# A nanobody against an Acidobacteriota carrier domain

The binder covers a mostly helical patch of a carrier domain-containing protein from an Acidobacteriota bacterium, a surface where acidic and hydrophobic side chains lie close together. All structures and outcomes here come from a structural model and, though plausible, are unverified by experiment.

Target sequence: MSSIEMVEDIKRLIIELKPEVAGKVNDEARLQSEIGLTSVEIIDLVIAAEDEFEIEIPDDDTGELMDATVLDLALRVKSLISV

Starting nanobody: QVQLQESGGGLVQAGGSLRLSCAASERSPSTNVMGWFRQGPGKEREFAAAIIWRIAVTYYADSVKGRFTISRDNDKNTVYLQMNSLKPDDTAVYYCAAGRYAADDRYSKPGNYLYWGQGTQVTVSS

The two are predicted to dock like this:
């Protein structure tokens, strides 16, 4: 799976969880400070990604991911998919 | 499959305290939110408290706010419900539940939860 495909999957998950932010979602947008997801919504997004891609995102990463960009999250998820 | 095991129920005098425990057999996306629900005699099952595991954010029903405290222990995969200042109206079977999502008040909805314990009886005598 390419980084481009993963970014598009993460955008889809965000919009499924909170459709009203669709116009704010782009590769470089920060999840909390620019898209406006709450901490709870970001955790729900992390859960959706773990479920969709059958991965485990370490608990220690969740603090760094709170205001990561869409691209940052996509790259982290992609890095966890392989063996 | 996540299995949930409640403990700590029993009989207590009004004004007393009990601490319920709920041990989860594993951590997974399906244990992101852990909740306590209760069903009193002749009543519908109702929300009491919930916690989001990763960030320890807590929620409480108005009827228990200030008296009940939910917490978690990562090392034991266990959530606790400390119940203080108990009233006869708190008499119920208390159920532990686990689910994926919490946003948009999902934490308060029984249908949001994927796994349930068998329940533990709490009886508060006057």
């Amino acid at each position: 799976m390419s980084s481009i495909e993963m970014v598009e999957d993460i955008k889809r998950l965000i919009i499924e969880l909170k459709p009203e932010v669709a116009g704010k979602v782009n590769d470089e947008a920060r999840l909390q400070s620019e898209i406006g997801l709450t901490s709870v919504e970001i955790i729900d997004l992390v859960i959706a990604a773990e479920d969709e891609f059958e991965i485990e995102i370490p608990d220690d990463d969740t603090g760094e991911l709170m205001d990561a960009t869409v691209l940052d999250l996509a790259l982290r998820v992609k890095s966890l998919i392989s063996v | 499959q996540v299995q949930l095991q409640e403990s700590g129920g029993g009989l207590v005098q009004a004004g007393g305290s009990l601490r319920l425990s709920c041990a989860a057999s594993e951590r997974s996306p399906s244990t992101n939110v852990m909740g306590w629900f209760r069903q009193g005699p002749g009543k519908e099952r109702e929300f009491a408290a919930a916690i989001i595991w990763r960030i320890a954010v807590t929620y409480y029903a108005d009827s228990v706010k200030g008296r009940f405290t939910i917490s978690r222990d990562n090392d034991k995969n266990t959530v606790y419900l400390q119940m203080n200042s108990l009233k006869p109206d708190d008499t119920a079977v208390y159920y532990c539940a686990a689910g994926r999502y919490a946003a948009d008040d999902r934490y308060s909805k029984p249908g949001n939860y994927l796994y349930w314990g068998q329940g533990t009886q709490v009886t508060v005598s006057s």

Numbering is sequential along each chain, with no antibody scheme. All mutations are in the binder, whose Arg54 initially touches target Ile43 and Thr62, forms salt bridges with Glu50 and Asp59, and hydrogen-bonds to the Ile57 backbone. Each candidate is made from and compared with the reference, the best design so far.

## 1. R100L

Binder Arg100, in CDR3, lies against target Ile47 and forms a salt bridge with Asp51. What does leucine do here?

Predicted binding is improved, and this candidate becomes the reference. Leu100 keeps the Ile47 contact without the salt bridge, while binder Ile55 loses touch with target Ser39. A hydrophobic neighbor for Ile47 may be worth more than an exposed charge pair.

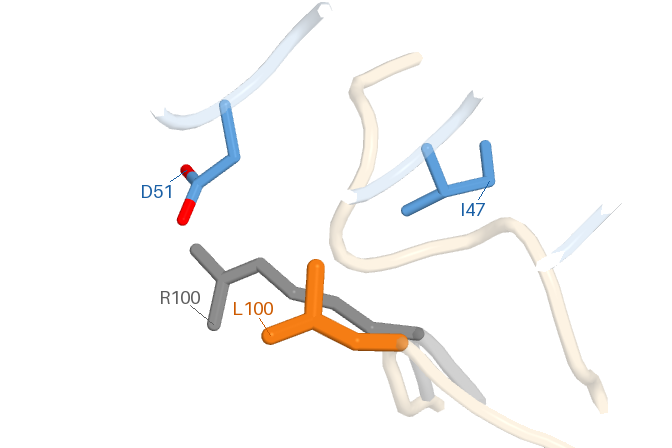
R100L beside target Ile47 and Asp51, with the old side chain gray, the new one orange and target residues blue. Here and below, any dashes link polar atoms that lie close in one sampled model; the text goes by what most predictions agree on, which may be fewer bonds.

## 2. Y59P

Binder Tyr59, in CDR2, only grazes target Val40. How does proline fare in its place?

The candidate is far less likely to bind, by the model. Pro59 makes no lasting contact, and Val40 exchanges binder Ile52 for Ile55, which also regains target Ser39. Proline lacks a backbone NH and may distort the strand supporting CDR2.

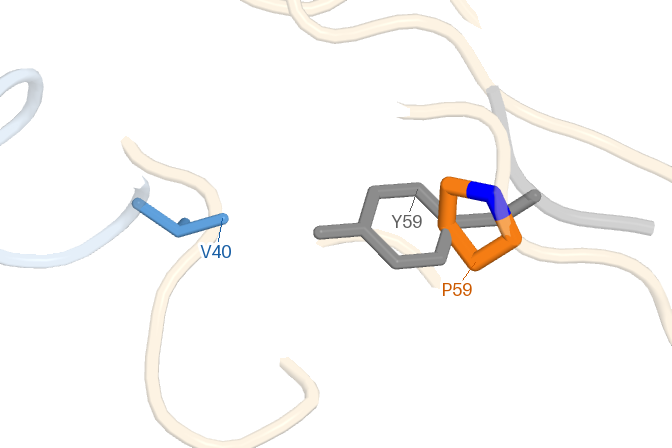
Y59P with target Val40.

## 3. P29N and Y101A

In the reference, CDR1's Pro29 rests against target Glu50 and Asp51, and CDR3's Tyr101 covers Asp44, Ile47 and Ala48. What follows from asparagine and alanine at these positions?

The predicted effect is strongly negative. Asn29 touches Ile47 and hydrogen-bonds to Glu50 and Asp51, but Ala101 merely brushes Asp44. Binder Arg54 loses target Ile57 and Thr62, and Ile52 loses Val40. Removing the ring probably costs more than the hydrogen bonds repay, though neither mutation is tested alone.

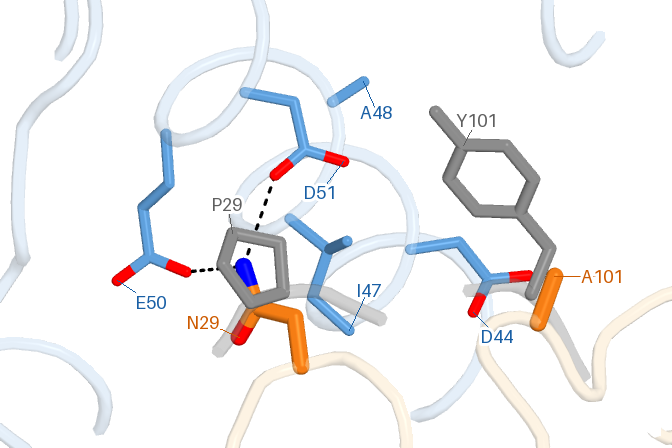
P29N and Y101A with target Asp44, Ile47, Ala48, Glu50 and Asp51.

## 4. L100E, Y101H and R106N

In CDR3, Leu100 touches target Ile47, Tyr101 spans Asp44, Ile47 and Ala48, and Arg106 skims Leu17 and Asp44. How does the binder respond to these three mutations?

It is expected to be a much weaker binder, and the model cannot place it reliably. Glutamate near target Asp51 may be repelled, and the loss of a positive charge could add to the mismatch with this acidic surface.

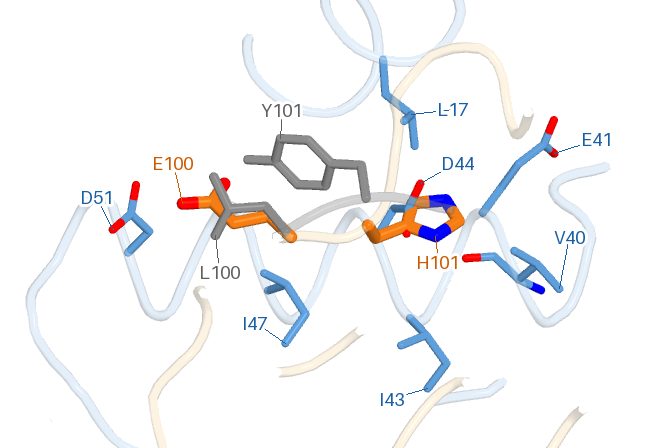
L100E and Y101H laid onto the reference pose, near target Leu17, Asp44, Ile47 and Asp51.

## 5. I52M and Y101F

CDR2's Ile52 contacts target Val40, while Tyr101 lies over Asp44, Ile47 and Ala48. What happens with methionine and phenylalanine?

The pair is predicted to improve binding, and both mutations enter the reference. Met52 reaches Ile43 as well as Val40, and Phe101 adds Leu17 to the ring's partners. Binder Leu100 now touches target Asp51, Arg106 hydrogen-bonds to the Leu17 backbone, and Asp104 no longer sits close to the like-charged Glu41. Broader hydrophobic coverage is a likely reason, with each mutation's share unknown.

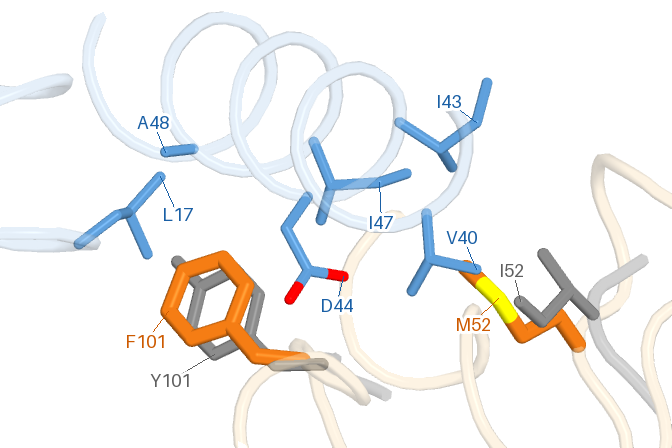
I52M and Y101F with target Leu17, Val40, Ile43, Asp44, Ile47 and Ala48.

## 6. Y59W, F101Y and A102G

Binder Tyr59 grazes target Val40, Phe101 covers Leu17, Asp44, Ile47 and Ala48, and the Ala102 backbone hydrogen-bonds to Asp44. Where do these mutations leave the design?

Predicted binding is reduced. Trp59 settles against Val40, Tyr101 keeps the ring's partners, and Gly102 keeps the backbone bond. However, binder Leu100 loses target Asp51, and Asp104 is again near Glu41. Glycine's flexibility or the restored hydroxyl may unsettle CDR3.

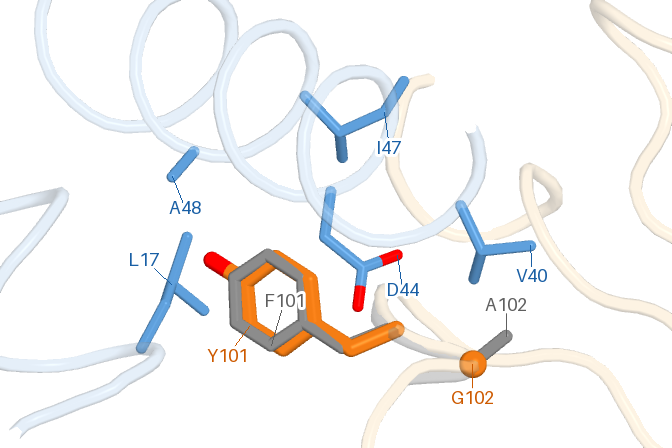
F101Y and A102G with target Leu17, Val40, Asp44, Ile47 and Ala48.

## 7. N32Q, A103V and R106K

CDR1's Asn32 touches target Ile47. In CDR3, Ala103 contacts Glu41 and bonds through its backbone to Asp44, while Arg106 bonds to the Leu17 backbone. What is the effect of changing all three?

By the model, binding becomes far less likely, and no trustworthy pose emerges. Branched valine may crowd Asp44, glutamine may be too long, or lysine may miss arginine's hydrogen bond.

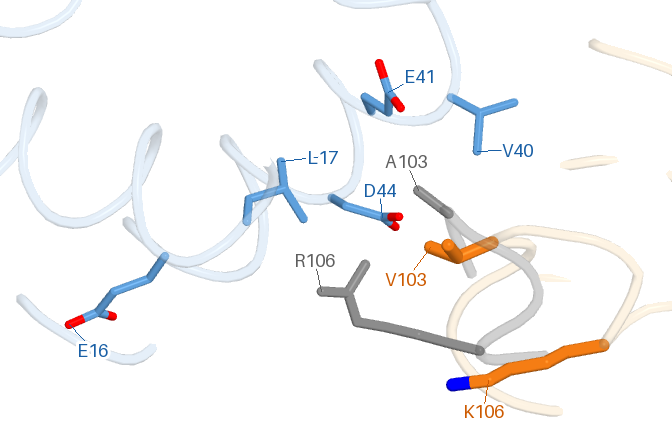
A103V and R106K near target Glu16, Leu17, Val40, Glu41 and Asp44.

## 8. R27K, F101Y and R106N

CDR1's Arg27 forms a salt bridge with target Asp59, Phe101 covers the patch around Ile47, and Arg106 bonds to the Leu17 backbone. How do lysine, tyrosine and asparagine compare?

Together they are predicted to impair binding severely, leaving the binder's placement uncertain. Earlier references carry Tyr101, so it is unlikely to be the whole cause. The shorter replacements for the arginines may fail to reach their partners.

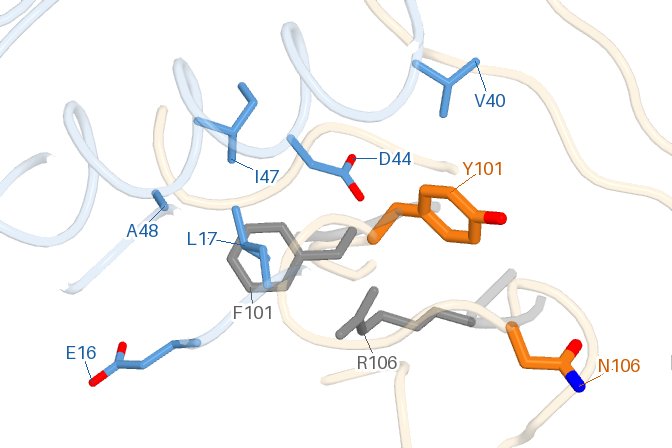
F101Y and R106N laid onto the reference pose, near target Leu17, Asp44, Ile47 and Ala48.

## 9. I55F, A102S and R106T

CDR2's Ile55 sits against target Val40 and Ile43, the Ala102 backbone bonds to Asp44, and Arg106 bonds to the Leu17 backbone. What does this combination do?

A much weaker binder is expected, with no dependable pose to inspect. Phenylalanine may be too bulky at 55, and threonine too short at 106. Every candidate replacing Arg106 fares badly, but always alongside other mutations.

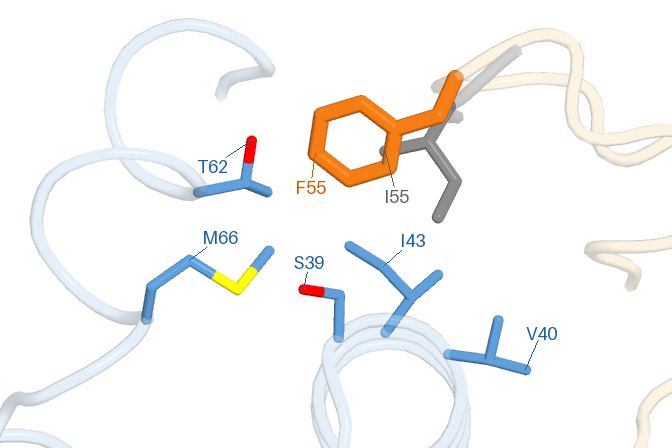
I55F laid onto the reference pose, near target Ser39, Val40, Ile43, Thr62 and Met66.

## 10. K109R

Binder Lys109, in CDR3, has no lasting contact with the target. What does arginine bring?

Predicted binding is essentially unchanged, and the reference keeps lysine. Arg109 also stays clear of the target, as might be expected for a swap that preserves charge away from the interface.

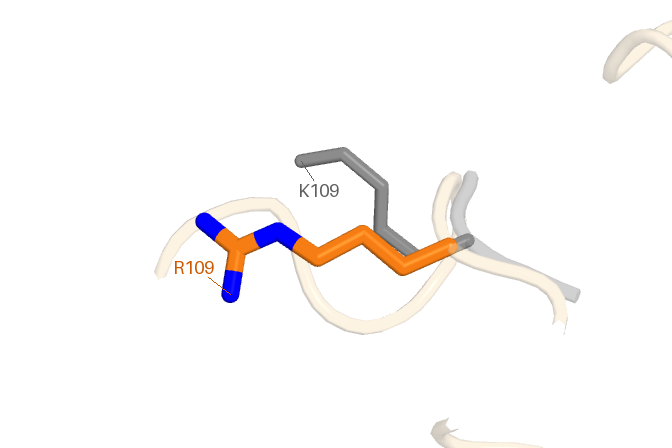
K109R, with no target residue close enough to draw.

## 11. L114K

Binder Leu114, also in CDR3, makes no steady contact with the target. What happens when it becomes lysine?

The predicted effect is about neutral, so the reference stands. Lys114 finds no partner, suggesting that an extra positive charge this far from the acidic surface does little.

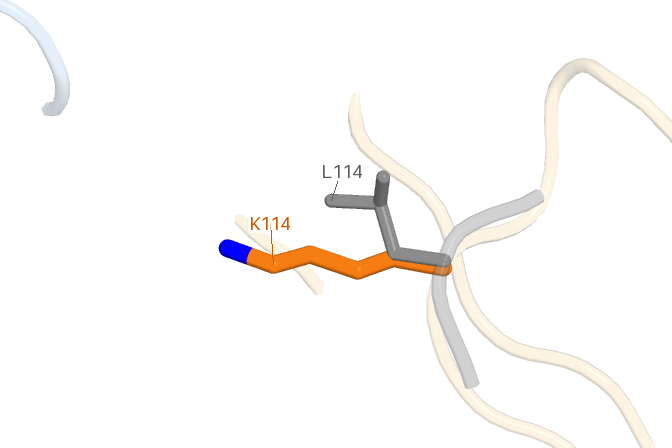
L114K, with no target residue near enough to show.

## 12. S28T, A103S and L114K

CDR1's Ser28 and CDR3's Leu114 have no steady target partners, while Ala103 touches Glu41 and bonds through its backbone to Asp44. How does this trio fare?

The candidate is expected to be a stronger binder and becomes the reference, with all three mutations. Ser103 keeps alanine's contacts and adds a side-chain hydrogen bond to Asp44, and binder Ile55 regains target Ser39. Thr28 and Lys114 remain out of contact, and L114K alone is neutral, so the serine hydroxyl is the likeliest contributor, though it is not isolated.

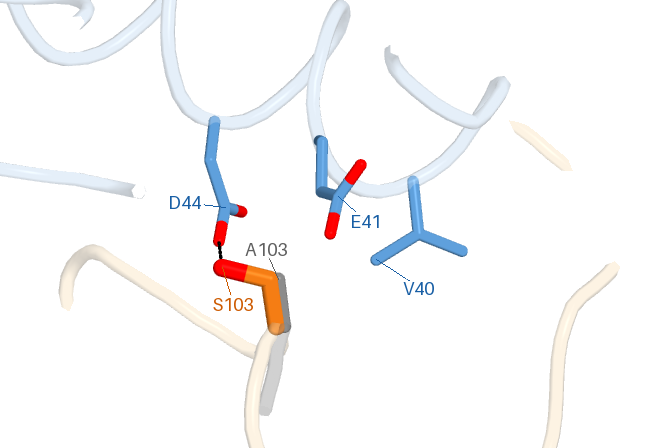
A103S with target Val40, Glu41 and Asp44.

## 13. M52F and L100R

Binder Met52 touches target Val40 and Ile43, and Leu100 touches Ile47 and Asp51. What comes of phenylalanine at 52 and arginine at 100?

Predicted binding is sharply reduced. Arg100 keeps Ile47 and restores the Asp51 salt bridge, but Phe52 reaches only Val40. Binder Pro29 loses target Glu50 and Asp51, and Phe101 loses Leu17. As in the first candidate, the salt bridge seems a poor trade for leucine, and a rigid ring at 52 may fit less well than methionine.

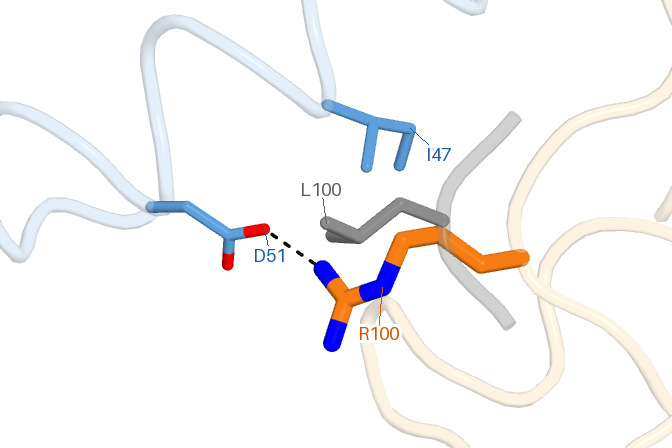
L100R with target Ile47 and Asp51.

## 14. N32R and L100F

Binder Asn32 and Leu100 both contact target Ile47, and Leu100 also meets Asp51. What do arginine and phenylalanine do here?

The predicted effect is heavily negative, and the model finds no convincing arrangement. Two larger side chains may overcrowd the space around Ile47, although either could be responsible alone.

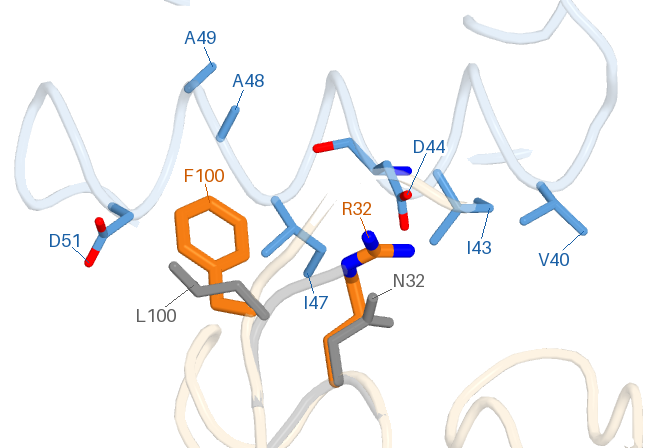
N32R and L100F laid onto the reference pose, near target Ile43, Asp44, Ile47, Ala48 and Asp51.

## 15. F101H

Binder Phe101 lies across target Leu17, Asp44, Ile47 and Ala48. How does histidine's ring compare?

The mutation is predicted to impair binding. His101 touches the same residues, so the contacts do not explain the loss. A smaller, more polar ring probably gains less from burial against this largely hydrophobic patch.

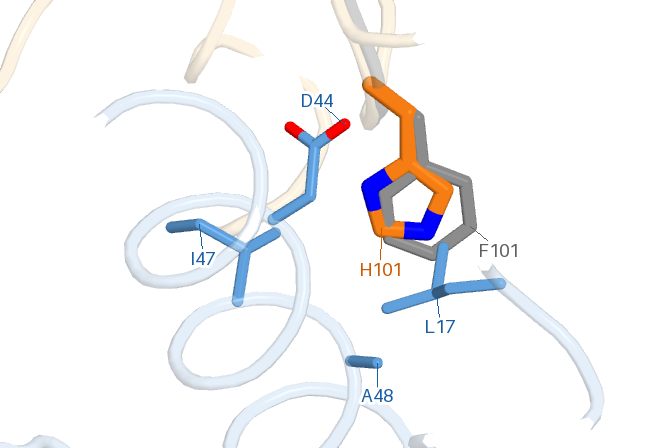
F101H with target Leu17, Asp44, Ile47 and Ala48.

## 16. P29Y, I55M and A102H

Binder Pro29 rests on target Glu50 and Asp51, Ile55 touches Ser39, Val40 and Ile43, and the Ala102 backbone bonds to Asp44. What follows from mutating all three?

The model rates this candidate much less likely to bind and cannot settle on a pose. Rings of this size at 29 and 102 may not fit where compact residues sit close to the target, but the individual effects are unknown.

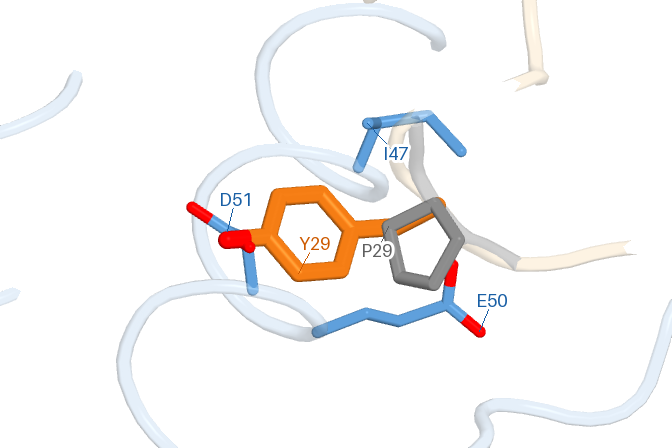
P29Y laid onto the reference pose, near target Ile47, Glu50 and Asp51.

## 17. R27N, M52W and S103N

Binder Arg27 pairs with target Asp59, Met52 touches Val40 and Ile43, and Ser103 contacts Glu41 and hydrogen-bonds to Asp44. How does the design take these mutations?

Predicted binding is greatly reduced, and the pose is unreliable. Asparagine at 27 cannot form a salt bridge, and the larger residues at 52 and 103 may crowd the interface.

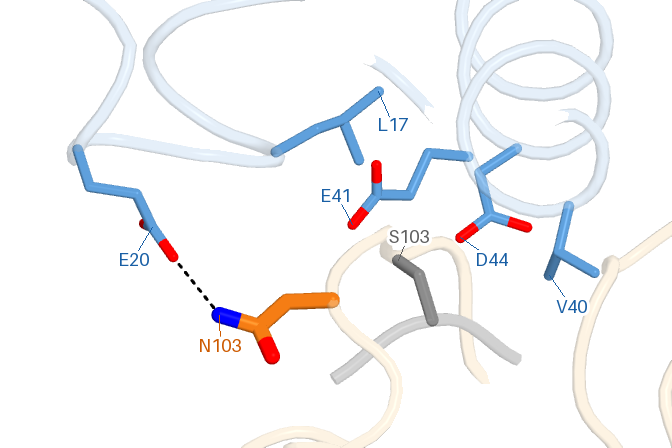
S103N near target Leu17, Glu20, Val40, Glu41 and Asp44.

## The resulting design and what the target favors

Candidate 12 is the best overall, carrying S28T, I52M, R100L, Y101F, A103S and L114K. It is predicted to bind far better than the start, and its modelled interface is confident.

Final sequence: QVQLQESGGGLVQAGGSLRLSCAASERTPSTNVMGWFRQGPGKEREFAAAIMWRIAVTYYADSVKGRFTISRDNDKNTVYLQMNSLKPDDTAVYYCAAGLFASDDRYSKPGNYKYWGQGTQVTVSS

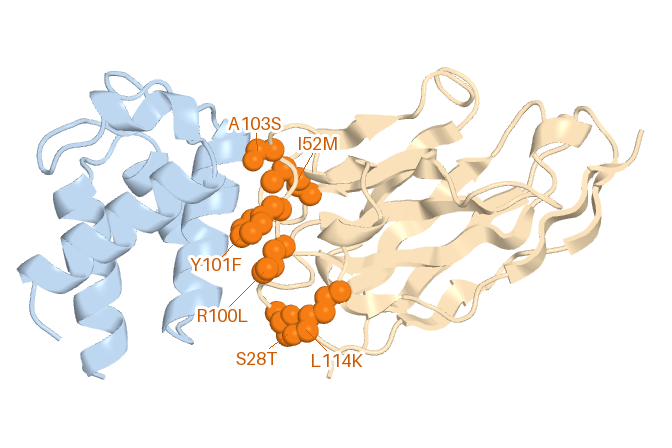
The final complex, with the target pale blue, the binder pale orange and side chains that differ from the start as orange spheres.

The predictions favor well-fitted hydrophobic cover for target Leu17, Val40, Ile43, Ile47 and Ala48. In the binder, that means leucine over arginine at 100 and phenylalanine over histidine at 101, both supported by single mutations. Flexible Met52, with Ile55 and Val57, covers the Val40 end, while compact Pro29 and Asn32 sit by Glu50, Asp51 and Ile47.

Polar contacts surround this core. Target Asp44 accepts backbone hydrogen bonds from binder positions 102 and 103, where small residues appear to fit best, and serine at 103 adds its hydroxyl. Arg27 and the never-mutated Arg54 pair with target Asp59, Arg54 also engages Glu50 and the Ile57 backbone, and Arg106 reaches the Leu17 backbone.

The predictions argue against proline at 59. Less certainly, since these mutations come in combinations, they disfavor bulky side chains at 29, 32, 52, 55, 100, 102 and 103, an acid at 100, alanine at 101, and replacing Arg27 or Arg106. The swaps at 109 and 114, away from the target, make little predicted difference.